# Substitutions in a minibinder against a DUF3168 protein

The target is a DUF3168 domain-containing protein from Coriobacteriia.

Target sequence: MRLNAQAVVRAHLAAELPDAEVGVKVPNPRPPSFVLVQREGGSMKDAYRDGPGIGVTCWGQTEAKAYDLAERASRAMLSLERVPGVASVAEEALRSDPDPEDSSPRWYGSYTLVTYQINS

Starting binder sequence: DEKEEVSLFLYLILEKEGIDGEVLVDEDDNVWVVLGPNADPEQFAEALKKFGINNVQIMRIPSSYGRVVYIVAMPVKDVLKAIEELKKR

Folding the sequences together gives this model.
């Protein structure tokens, strides 16, 4: 069974970021501090390894708060090697990404993982 | 539509058990339930057994602060079978 990297990242970030709500869909209304975890492509590297891409989007009430949350999310992402099934994580980008709907402060991080398949 | 039905069923079980969680249905016909921090995965697994869903995997996701988040994964087909059995009642 292929590891669901989105589920794993969502679980890990929820455990590491207790001051924010973490999810895979944006709730309505959106919480003031919220982290969205999205699968952003990637493909199998071989019969045993997957290379999923993960986007992490962090909203805050101010630009500084959104950045602080994203920076802490970045540290949590880079510690994913401690999680069973995750071999490595690389941060590809971390940038300001204001919400196109209402210009709410948010920061976006892009990550590439290497994961192992899990036995069923 | 089947993904929505699977999600709804699992959210109803979570609600009945008083367990926070988020349901993710993936492209490989598995469903992954990310439980809230400190939720008891064995409680959720036992509730699933009552509906004939026994082929589950439990993953433990630790944190820097000693908090643990569990993921419970199962085949979509097992959930669909449970839903069909419930509809016969």
């Amino acid at each position: 069974m292929r590891l669901n990297a989105q589920a794993v990242v969502r679980a890990h970030l929820a455990a590491e970021l207790p001051d924010a709500e973490v999810g895979v869909k944006v709730p309505n209304p959106r919480p003031p501090s919220f982290v969205l975890v999205q699968r952003e492509g990637g493909s199998m590297k071989d019969a045993y390894r997957d290379g999923p891409g993960i986007g992490v989007t962090c909203w805050g009430q101010t630009e500084a708060k959104a950045y602080d949350l994203a920076e802490r999310a970045s540290r949590a992402m880079l510690s994913l090697e401690r999680v069973p099934g995750v071999a490595s994580v690389a941060e590809e980008a971390l940038r300001s990404d204001p919400d196109p709907e209402d210009s709410s402060p948010r920061w976006y991080g892009s990550y590439t993982l290497v994961t192992y398949q899990i036995n069923s | 539509d089947e993904k929505e039905e699977v999600s709804l069923f699992l959210y109803l079980i979570l609600e009945k058990e008083g367990i926070d969680g988020e349901v993710l249905v993936d492209e490989d016909d598995n469903v992954w339930v990310v439980l809230g921090p400190n939720a008891d995965p064995e409680q959720f697994a036992e509730a699933l057994k009552k509906f004939g869903i026994n082929n589950v995997q439990i993953m433990r996701i630790p944190s820097s602060y000693g908090r643990v988040v569990y993921i419970v994964a199962m085949p979509v087909k097992d959930v669909l079978k449970a839903i069909e059995e419930l509809k016969k009642r």

All structures and effects on binding described here are computed predictions, not laboratory measurements.

## p.Arg60Gln and p.Ile71Glu

The starting binder is the first template, the design against which a mutant is compared. Its Ile71, on strand 4, packs against Ala7, Val8 and Ala11 of a target helix, while Arg60, on strand 3, only grazes the target's Pro84. What happens when Arg60 becomes glutamine and Ile71 becomes glutamate?

Result: The pair is predicted to weaken binding greatly, and the mutant has no reliable placement on the target. Burying a charge against three nonpolar residues is the likeliest cause, though neither substitution is tested alone.

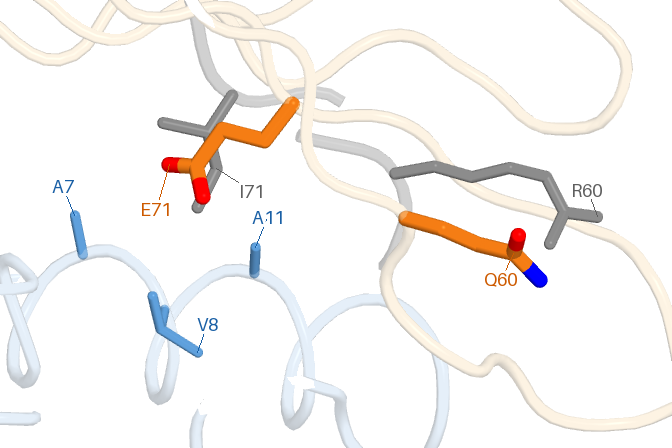
Close-up of p.Ile71Glu and p.Arg60Gln, with old side chains in gray, new ones in orange, and target residues Ala7, Val8 and Ala11 in blue. Throughout, dashed lines are the polar contacts of just the one model drawn; only those that persist from model to model count as bonds in the text.

## p.Trp32Gln

Binder Trp32, on strand 2, lies against the target's Met1, Leu3, Asn4, Ala7 and Ile118. How does glutamine fare here?

Result: The modelled interaction gets much weaker, with no convincing bound arrangement. A smaller, polar side chain probably cannot cover the mostly hydrophobic patch that tryptophan's rings span.

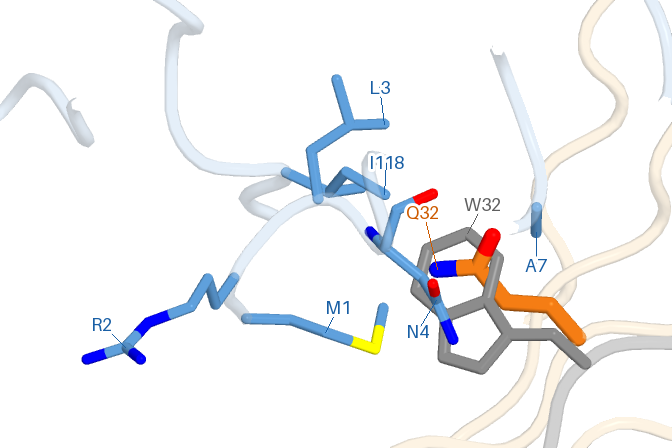
p.Trp32Gln with target residues Met1, Arg2, Leu3, Asn4, Ala7 and Ile118.

## p.Ser63Asn

Ser63, on the binder's strand 3, rests against target Ala15 and Glu16. What does the larger, still polar asparagine do?

Result: This substitution is predicted to weaken binding. Asn63 keeps both contacts and adds a hydrogen bond to the backbone of Ala15, so the contacts do not explain the loss. An extra hydrogen bond need not be a net gain.

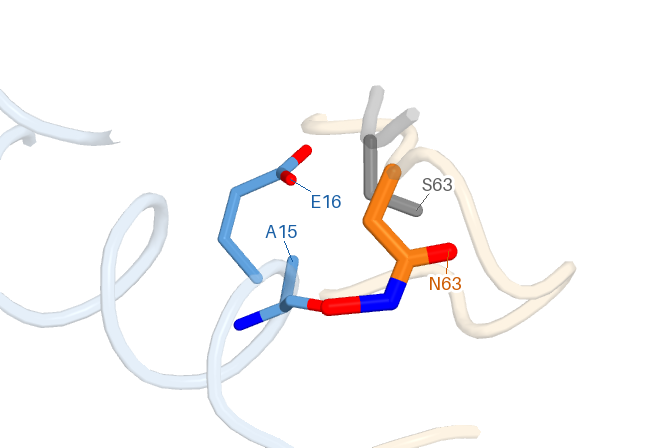
p.Ser63Asn beside target Ala15 and Glu16.

## p.Asp1Ser

Asp1 begins the binder chain and makes no lasting contact with the target. Does replacing it with uncharged serine matter?

Result: Predicted binding is essentially unchanged. Ser1 also stays clear of the target, and the starting design remains the template.

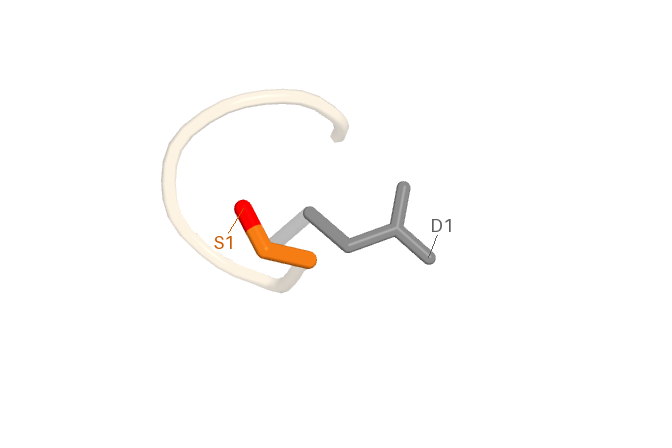
p.Asp1Ser, with no target residue near enough to draw.

## p.Gln57Leu

Binder Gln57, on strand 3, touches the target's Met1 and forms a hydrogen bond with the backbone of its Asn119. What follows when nonpolar leucine takes its place?

Result: The modelled interaction gets stronger. Leu57 gives up both contacts and packs against target Ile118, while binder Val69 gains a contact with target Ala14. Pairing two hydrophobic side chains plausibly repays more than an exposed hydrogen bond, for which water competes. This mutant becomes the template.

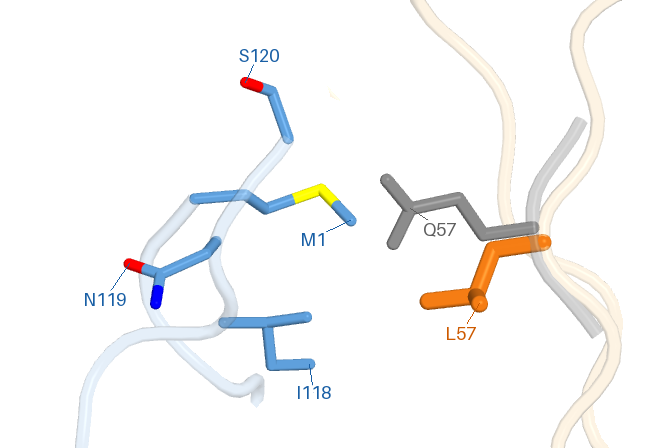
p.Gln57Leu with target Met1, Ile118, Asn119 and Ser120.

## p.Asp20Glu and p.Leu24Ile

In the binder, loop residue Asp20 has no persistent target contact, whereas Leu24, on strand 1, meets the target's Gln6, Ala7 and Val24. What is the effect of lengthening the first to glutamate and swapping the second for isoleucine?

Result: Together they are predicted to strengthen binding. Ile24 keeps Ala7 and Val24 but leaves Gln6, Glu20 remains unengaged, and binder Val69 loses target Ala14 again. Isoleucine branches close to the backbone, a shape that suits strands and may steady this one, but the credit cannot be divided. Both substitutions join the template.

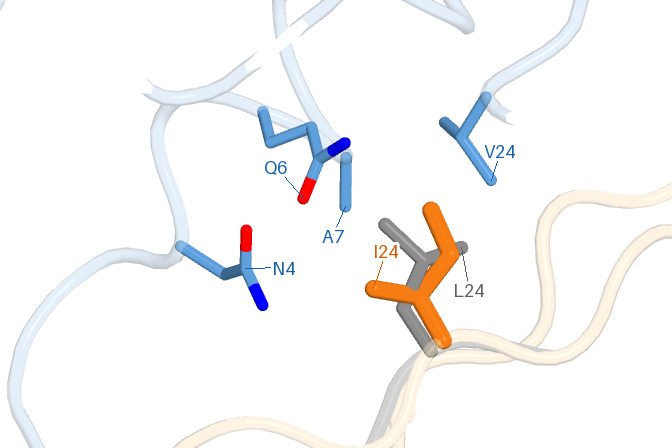
p.Leu24Ile with target Asn4, Gln6, Ala7 and Val24.

## p.Glu2Asp

Glu2, in the binder's first helix, does not engage the target. What if it is shortened to aspartate?

Result: The modelled interaction holds about level. Asp2 keeps the charge and likewise makes no steady contact. It is not carried forward.

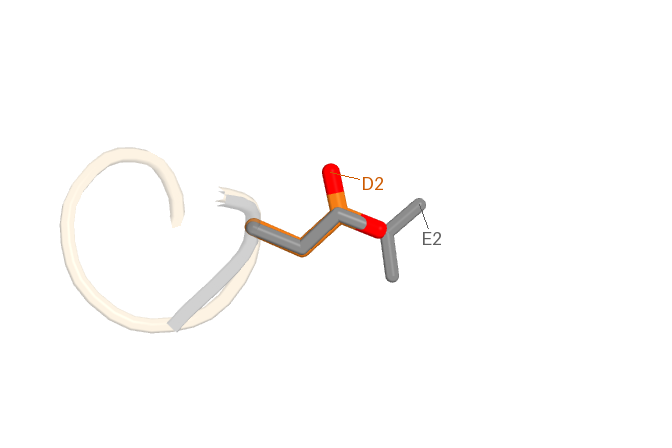
p.Glu2Asp, with no target residue in drawing range.

## p.Glu22Lys and p.Ile61Met

Binder Glu22, on strand 1, forms a salt bridge with target Arg10, lies against target Gly23 and Val24, and hydrogen-bonds to the latter's backbone. Binder Ile61, on strand 3, packs against target Ala11, His12 and Val83. How do lysine at 22 and methionine at 61 affect the complex?

Result: Predicted binding weakens sharply, and the mutant's position on the target becomes uncertain. Lysine would set a positive charge opposite Arg10, probably turning attraction into repulsion. The longer, more flexible methionine may also fit poorly, and the two effects cannot be separated.

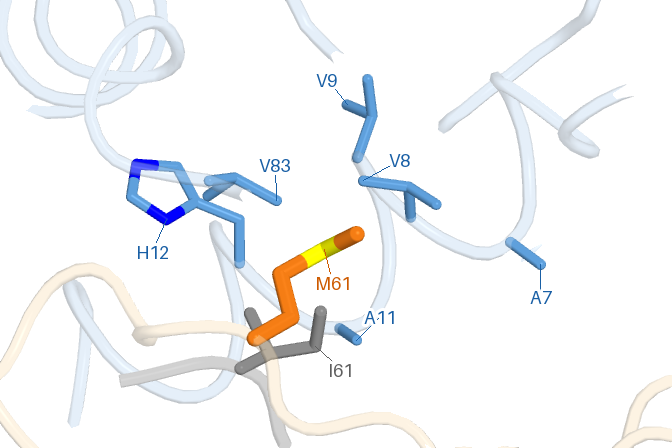
p.Ile61Met, overlaid on the template's pose, with target Ala7, Val8, Val9, Ala11, His12 and Val83.

## p.Ile24Thr and p.Pro62Arg

The template's Ile24 sits against target Ala7 and Val24, and its Pro62, on strand 3, brushes target His12, Ala15 and Glu16. What comes of threonine at 24 with arginine at 62?

Result: The modelled interaction becomes far weaker. Thr24 only skims target Asn4, and Arg62 makes glancing contact with target Glu16 and Arg82. Binder Ala73 picks up target Met1, but binder Glu22 loses its Gly23 contact and its hydrogen bond to Val24, and binder Ile71 leaves target Ala7. Threonine branches like isoleucine but is smaller and polar, so lost hydrophobic packing may be responsible. Removing the rigid proline could also contribute.

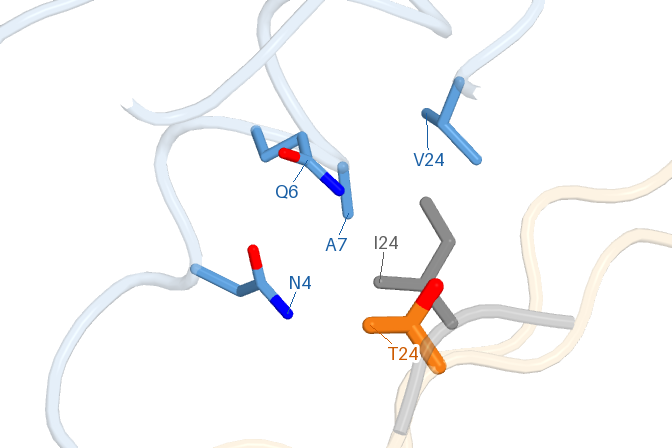
p.Ile24Thr with target Asn4, Gln6, Ala7 and Val24.

## p.Val34Leu

Val34, on the binder's strand 2, faces Ala7, Arg10 and Ala11 of the target helix. What does leucine, one carbon larger, do here?

Result: It is predicted to weaken binding severely. Leu34 keeps Arg10 and Ala11 but loses Ala7. Elsewhere, binder Glu22, Arg67 and Ile71 part from target Gly23, Pro18 and Ala7, respectively. These scattered losses suggest that the extra bulk props the binder's sheet away from the helix.

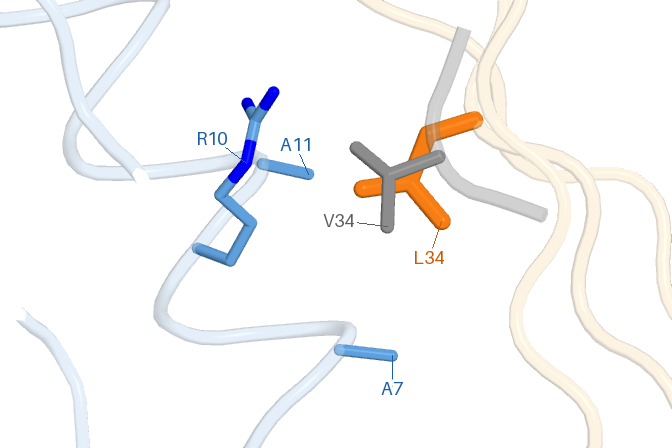
p.Val34Leu against target Ala7, Arg10 and Ala11.

## p.Arg67Gln

Binder Arg67, on strand 4, hydrogen-bonds to the backbone of target Ala14 and leans on target Ala15 and Pro18. How does glutamine compare?

Result: Little changes in predicted binding, although Gln67 is only lightly in touch with those three residues. Contacts at this rim of the interface may be worth little because they remain exposed to water. The template keeps arginine.

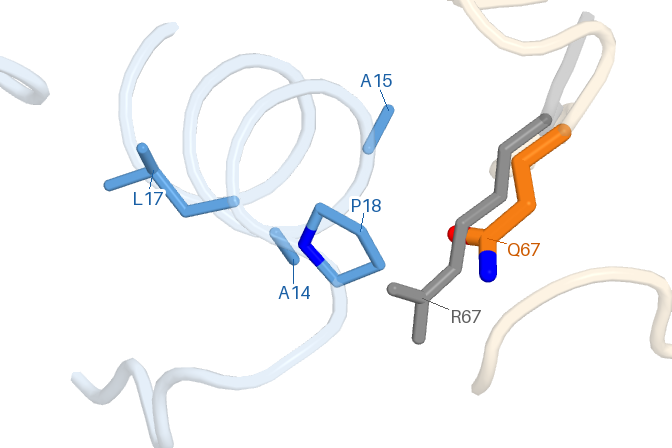
p.Arg67Gln with target Ala14, Ala15, Leu17 and Pro18.

## p.Pro37Val

Pro37 occupies a binder loop and has no regular contact with the target. What happens with valine there?

Result: Valine is predicted to strengthen binding. Val37 just reaches target Ala14, and binder Arg67 gains a hydrogen bond to the backbone of target Ala15. So light a touch hardly explains the gain, and releasing proline's backbone constraint may let nearby residues settle better. The mutant is the new template.

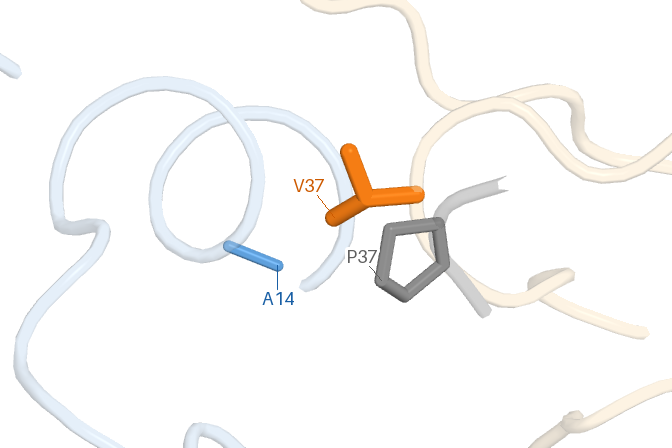
p.Pro37Val near target Ala14.

## p.Glu22Ala and p.Asn30Gln

Binder Glu22 still pairs with target Arg10 and contacts target Gly23 and Val24, while binder Asn30, on strand 2, touches target Met1. What if they become alanine and glutamine, respectively?

Result: The modelled interaction gets considerably weaker. Gln30 retains Met1, but Ala22 is left with only a faint contact to Arg10. Binder Val34 also loses Arg10, though binder Asp26 gains a hydrogen bond to target Asn4. The missing salt bridge is the likely cause, consistent with the lysine mutant, but both mutants carry a second substitution.

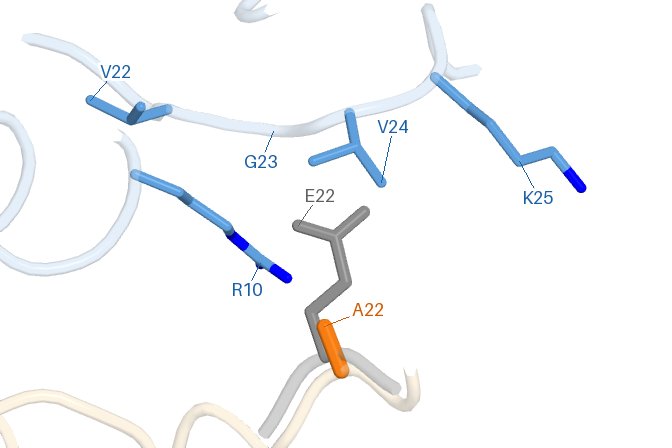
p.Glu22Ala with target Arg10, Val22, Gly23, Val24 and Lys25.

## p.Trp32Lys

The template's Trp32 covers target Met1, Leu3, Asn4, Ala7 and Ile118. How does lysine, with its long carbon chain and charged tip, behave here?

Result: Lysine is predicted to weaken binding drastically, leaving no trustworthy model of the complex. Like glutamine, it lacks the broad nonpolar face that this patch appears to need.

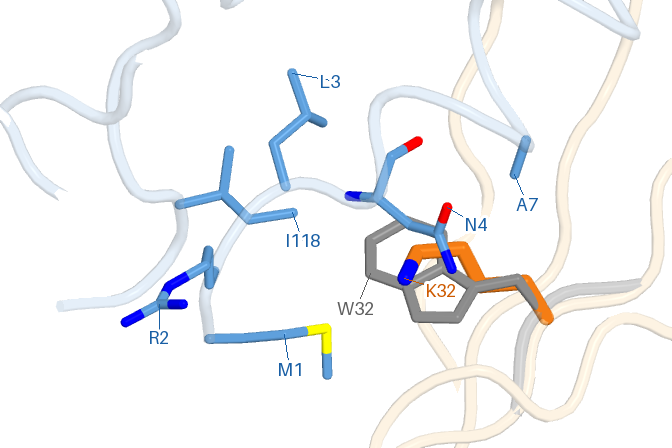
p.Trp32Lys, overlaid on the template's pose, with target Met1, Arg2, Leu3, Asn4, Ala7 and Ile118.

## p.Leu8Lys and p.Asn54Asp

Neither Leu8, in the binder's first helix, nor Asn54, in one of its loops, stays in contact with the target. What do lysine at 8 and aspartate at 54 change?

Result: The modelled interaction is about as strong as before. Both new charges remain off the interface, and neither is retained.

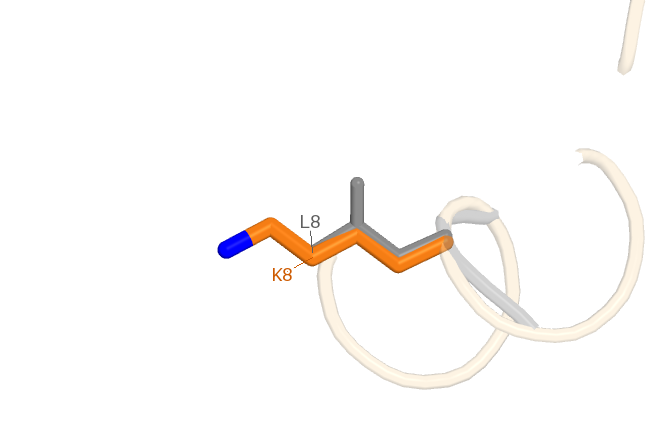
p.Leu8Lys, with no target residue close enough to show.

## p.Leu12Glu and p.Asp29Gly

Binder Leu12, in the first helix, and Asp29, on strand 2, also lack steady target contacts. How does a mutant with glutamate at 12 and glycine at 29 fare?

Result: No clear shift in binding is predicted, probably because neither new residue engages the target. The template stays as it is.

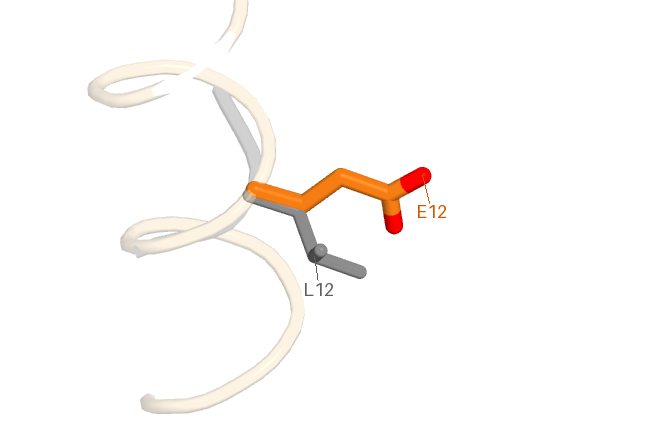
p.Leu12Glu, with no target residue nearby to draw.

## The final design

The best design carries p.Asp20Glu, p.Leu24Ile, p.Pro37Val and p.Gln57Leu. It is predicted to bind much more strongly than the starting design, and its interface is modelled with confidence.

Final binder sequence: DEKEEVSLFLYLILEKEGIEGEVIVDEDDNVWVVLGVNADPEQFAEALKKFGINNVLIMRIPSSYGRVVYIVAMPVKDVLKAIEELKKR

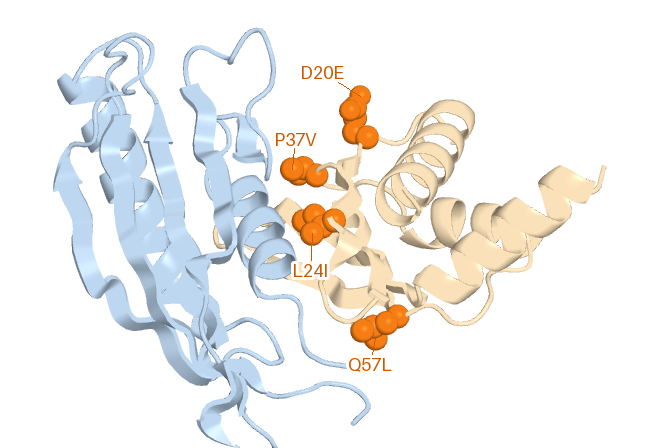
The whole final complex, with the target in pale blue, the binder in pale orange, and side chains that differ from the start as orange spheres.

## What this target wants from a binder

The predictions favor a sheet that lies closely over the target's Ala7, Val8 and Ala11, using branched hydrophobic side chains at binder positions 24, 34, 61 and 71. Size appears especially critical at 34, where valine does far better than leucine. The evidence at the other three comes from paired substitutions.

Beside that helix, the target's Met1, Leu3 and Ile118 favor nonpolar cover from a large aromatic at binder position 32 and leucine at 57. Target Arg10 appears to want an acidic partner, supplied by binder Glu22. At the rim, the predictions prefer serine to asparagine at binder position 63 and valine to proline at 37, while 67 accepts arginine or glutamine.

The models argue against polar or charged residues on the hydrophobic patches, extra bulk at 34, and removing or reversing the charge facing Arg10. The substitutions tried only at positions away from the target leave predicted binding about the same.